Mutating a helical minibinder against a Paenibacillus WYL domain-containing protein

The binder covered a stretch of β-strands on the target, where aromatic side chains lay among basic ones, along with an acidic patch around a neighbouring helix. The target was a WYL domain-containing protein from Paenibacillus, possibly a single domain of it. All structures and outcomes here were computed, and none was measured.

Target sequence: MSIWVFRNDESSLYVRFKYDEQMVMKIREIPGRKWVSDKKIWLIPFTAESIQLLQTLFEGTKIYVDAVLMEECGLFNNEVHTQDHIPSYL

Starting binder, 94 residues: NRLRRILRYYQRMLRAALELGDLIIAIIILQSLRRVTRRFIRRVRRELRAARRNRGSRAQIRRLRRLIREARRLIRRVRRAIRRVERRLRRQQQ

Predicted starting complex, target first:
Amino acid sequence: MSIWVFRNDESSLYVRFKYDEQMVMKIREIPGRKWVSDKKIWLIPFTAESIQLLQTLFEGTKIYVDAVLMEECGLFNNEVHTQDHIPSYL
Amino acid sequence: NRLRRILRYYQRMLRAALELGDLIIAIIILQSLRRVTRRFIRRVRRELRAARRNRGSRAQIRRLRRLIREARRLIRRVRRAIRRVERRLRRQQQ
Repeated sequence: MSIWVFRNDESSLYVRFKYDEQMVMKIREIPGRKWVSDKKIWLIPFTAESIQLLQTLFEGTKIYVDAVLMEECGLFNNEVHTQDHIPSYL
Repeated sequence: NRLRRILRYYQRMLRAALELGDLIIAIIILQSLRRVTRRFIRRVRRELRAARRNRGSRAQIRRLRRLIREARRLIRRVRRAIRRVERRLRRQQQ
């Protein structure tokens, strides 16, 4: 199981995962989360508190993070380094 | 080379998304790659203008122009990929 995190705008992040009841329960614990039905994605606030809570709630889950977000926000670097390394050799 | 490293990272993510069958996230990945590549082009164009104003070497100018051409080709490939994935997504949603 995995989740995907991308920058939406200055104040929010996209979060997407395949529907799973436990994951929905987890993301609903993040204050300020929102379901966007037309895009079938979740939004969370782009804050240190929300990012840290996301990482805690989804501990043990693979988190794919947008490269732009990783360059602009250091809070994800440990997740990518330790959990999600699938090399592509071309 | 920063553009090549970024491309490899996005290719890894795109492969993972396609293996999971999630076309919505595949489109988001490709849109993000397009955005990053446009920013790279803008940065290189600024460098090229500065090099030309300061009479930069011919080799530096050729290198910067080559980077812009490569990035433009990448944007065209990404744009085509987005259209292909969008068509697949529409077929799934019927």

The binder's first two helices and their connecting loop formed the starting interface. They lay across target Trp4, Phe6 and Tyr64, with Arg16 to one side and Asp66, Ala67 and Val68 to the other. Each variant was made from the incumbent, the best design so far, and compared with it.

With Arg35→Met, in the second helix, the binder's predicted hold on the target was essentially unchanged. The arginine had formed a salt bridge with target Asp66, whereas methionine rested against target Val68. Either the new nonpolar contact offset the lost charge pair, or neither mattered much. The starting design stayed.

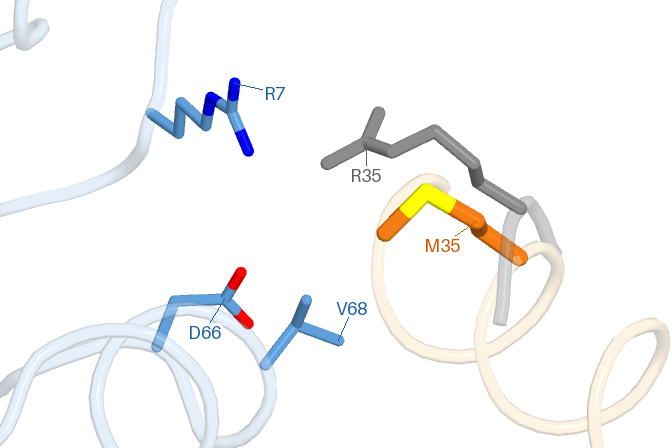
Arg35→Met near target Arg7, Asp66 and Val68, with the old side chain gray, the new one orange and target residues blue. Dashes in these pictures mark polar contacts in a single prediction; some don't hold up in repeat predictions, and the text doesn't count them.

After Arg35→Lys, the binder showed parity in predicted affinity with the incumbent. Lysine kept the positive charge but found no steady partner. Since this variant also gave up the bridge to target Asp66, that bridge appeared dispensable. Arg35 was retained.

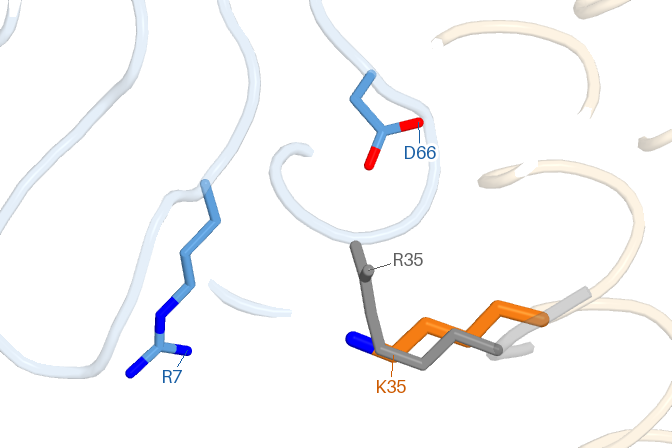
Arg35→Lys near target Arg7 and Asp66.

The binder with Tyr10→Arg/Ile24→Gln was expected to bind far less avidly than the incumbent. Tyr10, in the first helix, had hydrogen-bonded to target Asp66 and touched Ala67, while Ile24, in the second, had lain against target Arg16 and Lys40. The variant could not be placed reliably on the target, so its contacts offered no explanation, and it was dropped.

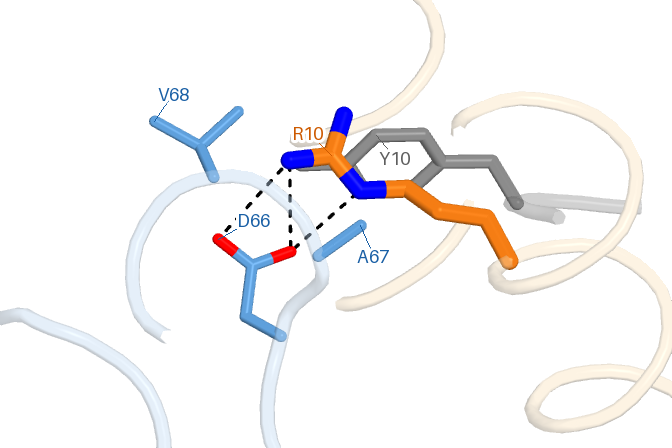
Tyr10→Arg with target Asp66, Ala67 and Val68.

With Val36→Leu, the modelled hold stayed about the same. Both side chains met target Val68 from the second helix, suggesting that this spot accepted a larger aliphatic group without rewarding it. Valine stayed.

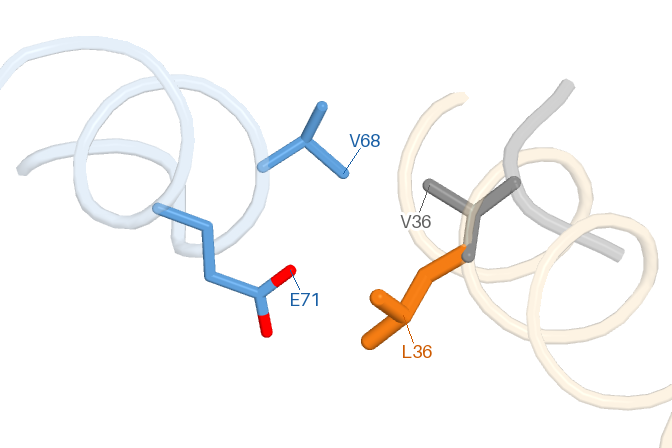
Val36→Leu beside target Val68 and Glu71.

After Arg12→Glu/Ala16→Asp, both in the first helix, the binder showed a predicted gain in affinity. Arg12 had only grazed target Asp84. In a shifted pose, Glu12 formed a salt bridge with target Lys62 and both touched and hydrogen-bonded to Tyr64. Asp16 kept alanine's contacts with target Trp4 and Tyr64 and added a hydrogen bond to the latter. Carboxylates plausibly suited this pairing of a lysine and a tyrosine hydroxyl, though neither mutation could be credited alone. The variant became the incumbent.

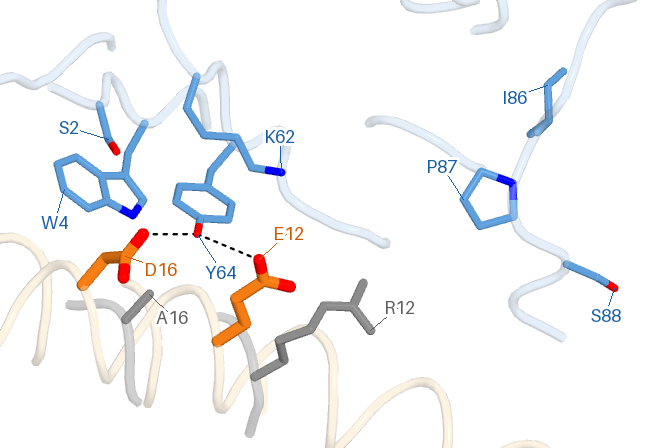
Arg12→Glu/Ala16→Asp with target residues including Ser2, Trp4, Lys62 and Tyr64.

The binder with Leu89→Tyr was predicted to bind about as avidly as the incumbent. This third-helix position made no lasting target contact with either side chain, and the mutation was not kept.

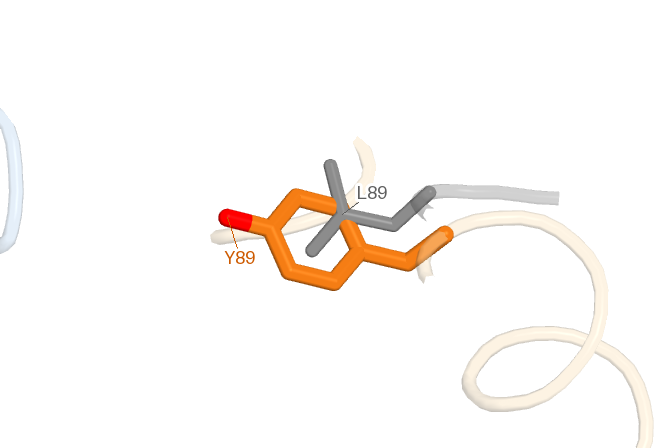
Leu89→Tyr, with no target residue near enough to draw.

With Asp22→Gln/Ile28→Tyr, the predicted hold loosened greatly. Asp22, in the connecting loop, had formed a salt bridge with target Arg16, but neutral glutamine only touched target Lys18. In the second helix, Tyr28 kept isoleucine's contact with target Phe6 and also reached Tyr14, while binder Ile25 lost Phe6. The missing charge pair was a plausible cause, although this variant could not separate the mutations. It was discarded.

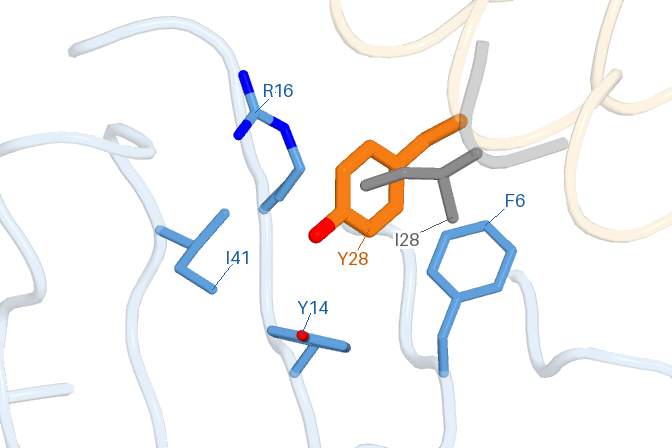
Ile28→Tyr among target Phe6, Tyr14, Arg16 and Ile41.

After Tyr10→Pro/Leu20→Ala, the binder showed a large loss in computed affinity. Proline lost the hydrogen bond to target Asp66, scarcely reached Ala67 and may have distorted the first helix. At that helix's far end, alanine gave up leucine's contact with target Trp4. The pose moved, and binder Met13 and Asp16 also left Trp4. Either mutation could have been responsible, and neither was kept.

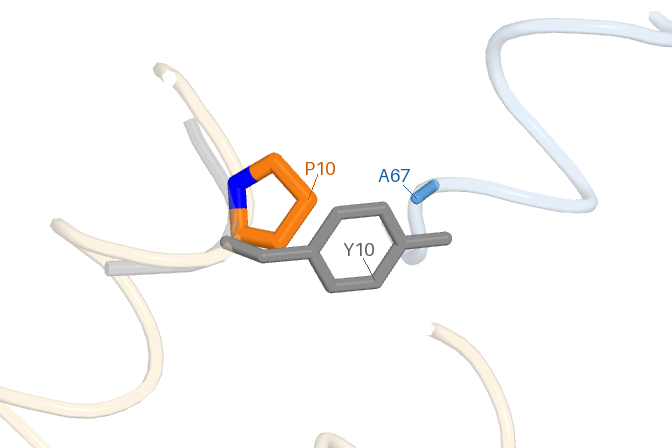
Tyr10→Pro near target Ala67, with the old binder laid onto the new pose.

The binder with Asp16→Glu was expected to bind as avidly as the incumbent. The longer acid preserved the contacts with target Trp4 and Tyr64 and added a hydrogen bond to Ser2, while binder Ala17 lost touch with Trp4. Either acid seemed to fit, and Asp16 stayed.

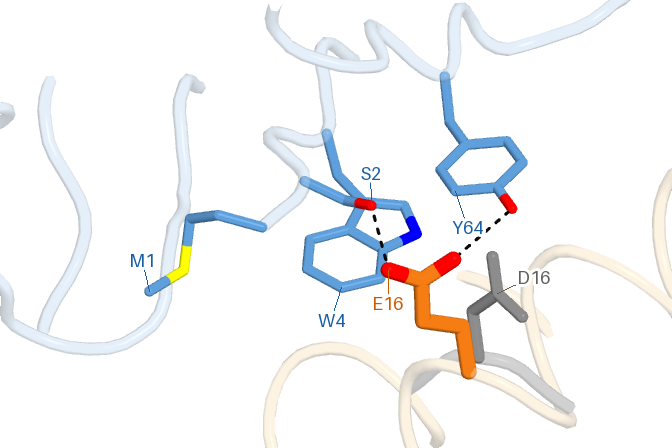
Asp16→Glu with target Met1, Ser2, Trp4 and Tyr64.

With Ala17→Tyr/Ile28→Met, the modelled hold loosened. Ala17, in the first helix, had sat against target Trp4, whereas tyrosine hydrogen-bonded to the backbone of Ser2 and Trp4. Met28 touched target Trp4 as well as Phe6. However, the pose shifted, binder Asp16 and Leu20 lost Trp4, and Glu12 lost its hydrogen bond to target Tyr64. The added bulk may have displaced the first helix. The incumbent stood.

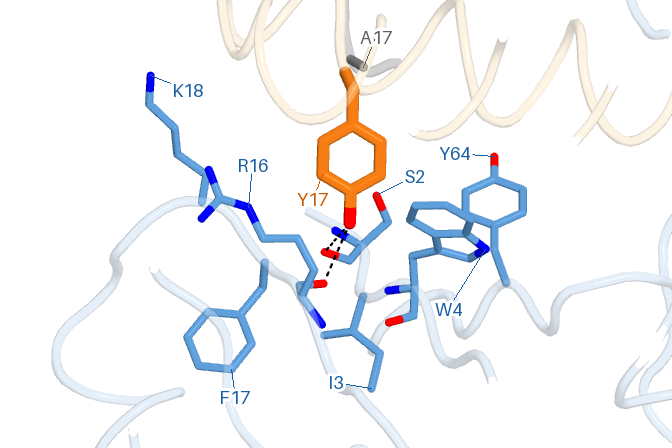
Ala17→Tyr near target Ser2, Trp4 and Tyr64, with the old binder laid onto the new pose.

After Asp22→Val, the binder showed a large predicted loss in affinity. Valine could not replace the salt bridge to target Arg16 and made no stable contact. The pose shifted, separating binder Asp16 from target Trp4 and binder Ile25 from target Phe6. Together with the earlier glutamine variant, this single mutation suggested that the loop's acid anchored the interface. Asp22 was retained.

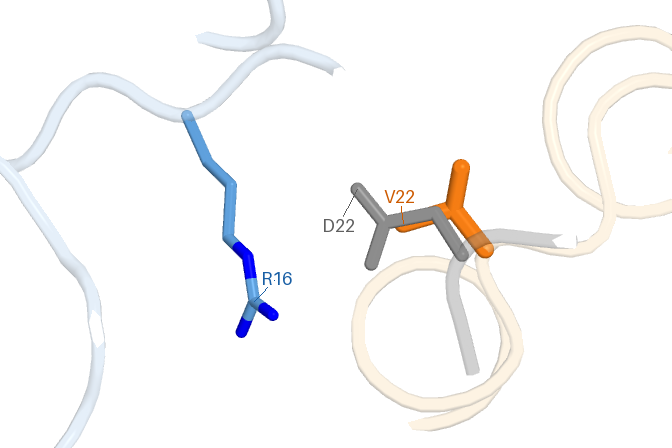
Asp22→Val beside target Arg16.

The binder with Ile25→Ser was predicted to bind more avidly than the incumbent. Isoleucine, in the second helix, had touched target Trp4, Phe6 and Arg16. Serine kept Trp4, gave up Phe6 and hydrogen-bonded to Arg16. The pose adjusted, bringing binder Asp22 against target Lys18 and taking binder Asp16 and Leu20 off Trp4. A small hydroxyl side chain probably suited the arginine's charged tip better than a branched hydrocarbon did. This variant became the incumbent.

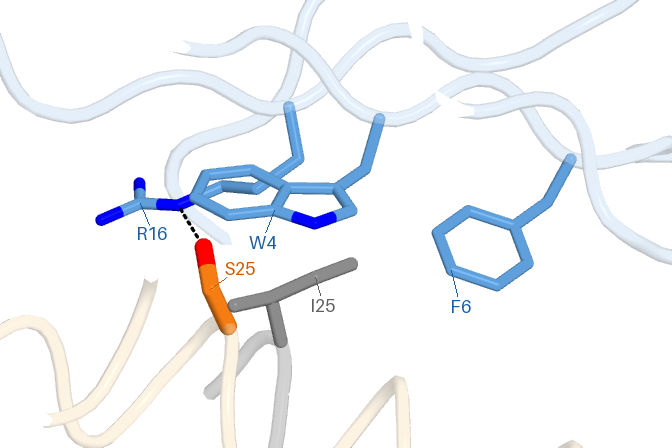
Ile25→Ser with target Trp4, Phe6 and Arg16.

With Ile28→Tyr, the predicted hold tightened. Isoleucine had by then been touching target Phe6 and Tyr14. The ring kept both, extended to Arg16 and Ile41, and hydrogen-bonded to the backbone of target Lys39. Binder Met13 also gained a backbone hydrogen bond with target Trp4. Tyrosine apparently filled this site more completely while satisfying its hydroxyl. Its earlier poor showing therefore probably reflected Asp22→Gln, although Ser25 may also have made room for the ring. Tyr28 was carried forward.

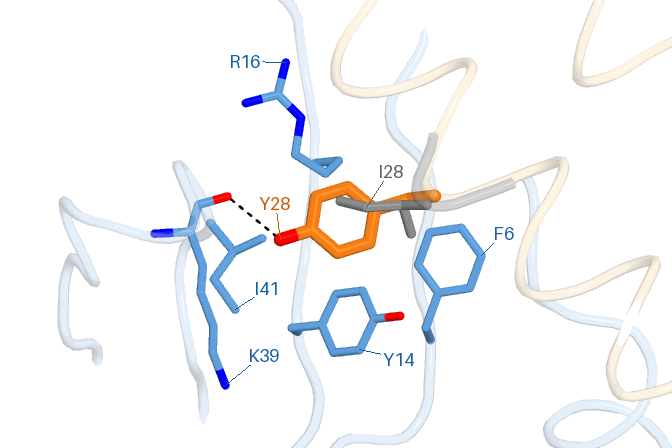
Ile28→Tyr among target Phe6, Tyr14, Arg16, Lys39 and Ile41.

After Tyr9→Phe/Tyr28→Ile, the binder showed a large loss in modelled affinity. Tyr9, in the first helix, had lain against target Tyr64 and hydrogen-bonded to the Val65 backbone. Lacking the hydroxyl, phenylalanine met target Thr82 and Gln83 instead. Ile28 lost target Ile41 and the bond to Lys39. Undoing the previous gain presumably explained part of the drop, and its size hinted that Tyr9 mattered too. Both tyrosines stayed.

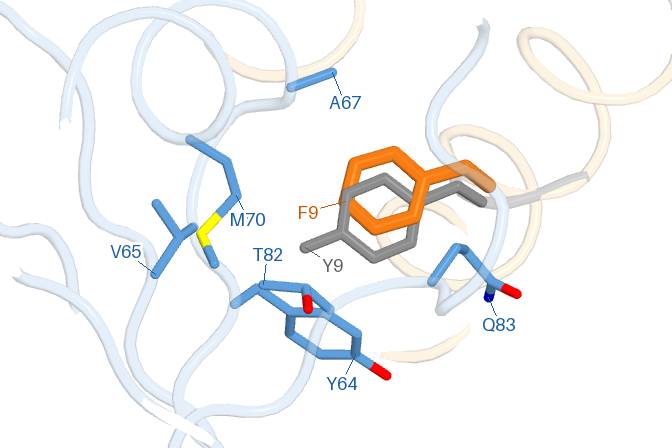
Tyr9→Phe with target Tyr64, Val65, Ala67, Met70, Thr82 and Gln83.

The binder with Tyr10→Leu/Tyr28→Ile was expected to bind much less avidly than the incumbent. Tyr10 had been hydrogen-bonding to target Asp66 and the Ala67 backbone, which leucine's side chain could not do, and Tyr28 was again removed. No dependable binding arrangement emerged, so the new contacts could not be read. The variant was dropped.

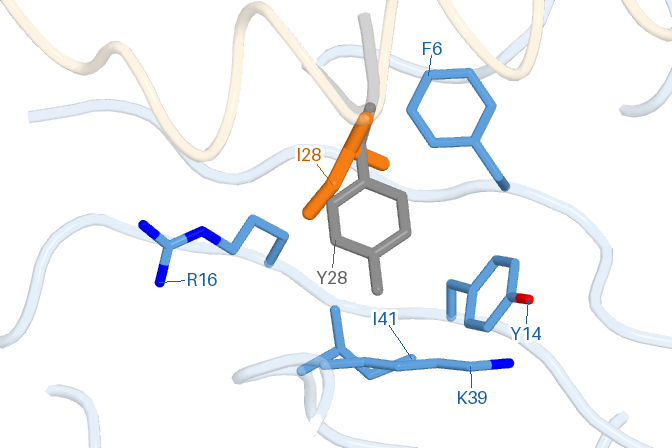
Tyr28→Ile among target Phe6, Tyr14, Arg16, Lys39 and Ile41.

With Leu20→Tyr/Ile24→Leu, the computed hold loosened. Tyr20 preserved leucine's backbone hydrogen bond with target Lys18, touched target Met1 and hydrogen-bonded to its backbone. Leu24 met target Arg16 and Lys40 as isoleucine had. Elsewhere, binder Met13 lost its backbone bond with target Trp4, and binder Asp16 lost a salt bridge it had acquired with target Lys62. These losses may have outweighed the new contacts, and the incumbent remained.

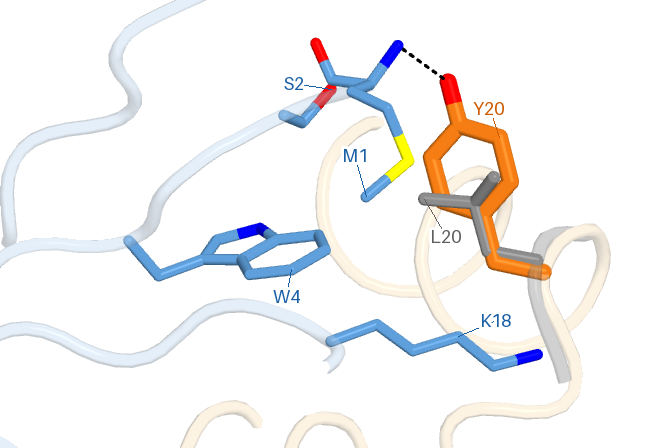
Leu20→Tyr near target Met1, Ser2, Trp4 and Lys18.

The best design overall carried Arg12→Glu/Ala16→Asp/Ile25→Ser/Ile28→Tyr. It was predicted to bind far better than the starting binder, and its interface was modelled with confidence.

Final binder: NRLRRILRYYQEMLRDALELGDLISAIYILQSLRRVTRRFIRRVRRELRAARRNRGSRAQIRRLRRLIREARRLIRRVRRAIRRVERRLRRQQQ

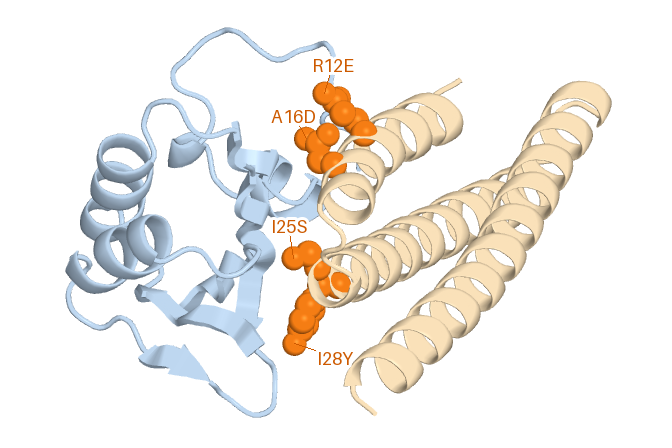
The whole final complex, with the target pale blue, the binder pale orange and side chains that differ from the start as orange spheres.

The predictions favored a binder that covered the target's aromatic strands and gave the surrounding charges polar partners. Around target Arg16, they favored an acid at binder position 22, a small hydrogen-bonding serine at 25, and a tyrosine at 28 reaching across target Phe6, Tyr14 and Ile41 to the Lys39 backbone. Near target Lys62 and Tyr64, they favored acids at binder positions 12 and 16, introduced only as a pair, with aspartate or glutamate serving at 16. Binder Met13, Ala17 and Ile29 provided nonpolar cover for target Trp4. Binder Tyr9 and Tyr10, hydrogen-bonded along target Val65 to Ala67, looked worth keeping, although neither was mutated alone.

The predictions argued against removing the charge at binder position 22 or returning to isoleucine at 28. Less certainly, because the mutations came in pairs, they disfavored bulky rings at 17 and 20, where added hydrogen bonds came with contacts lost elsewhere. The substitutions tried at 35, 36 and 89 made little predicted difference.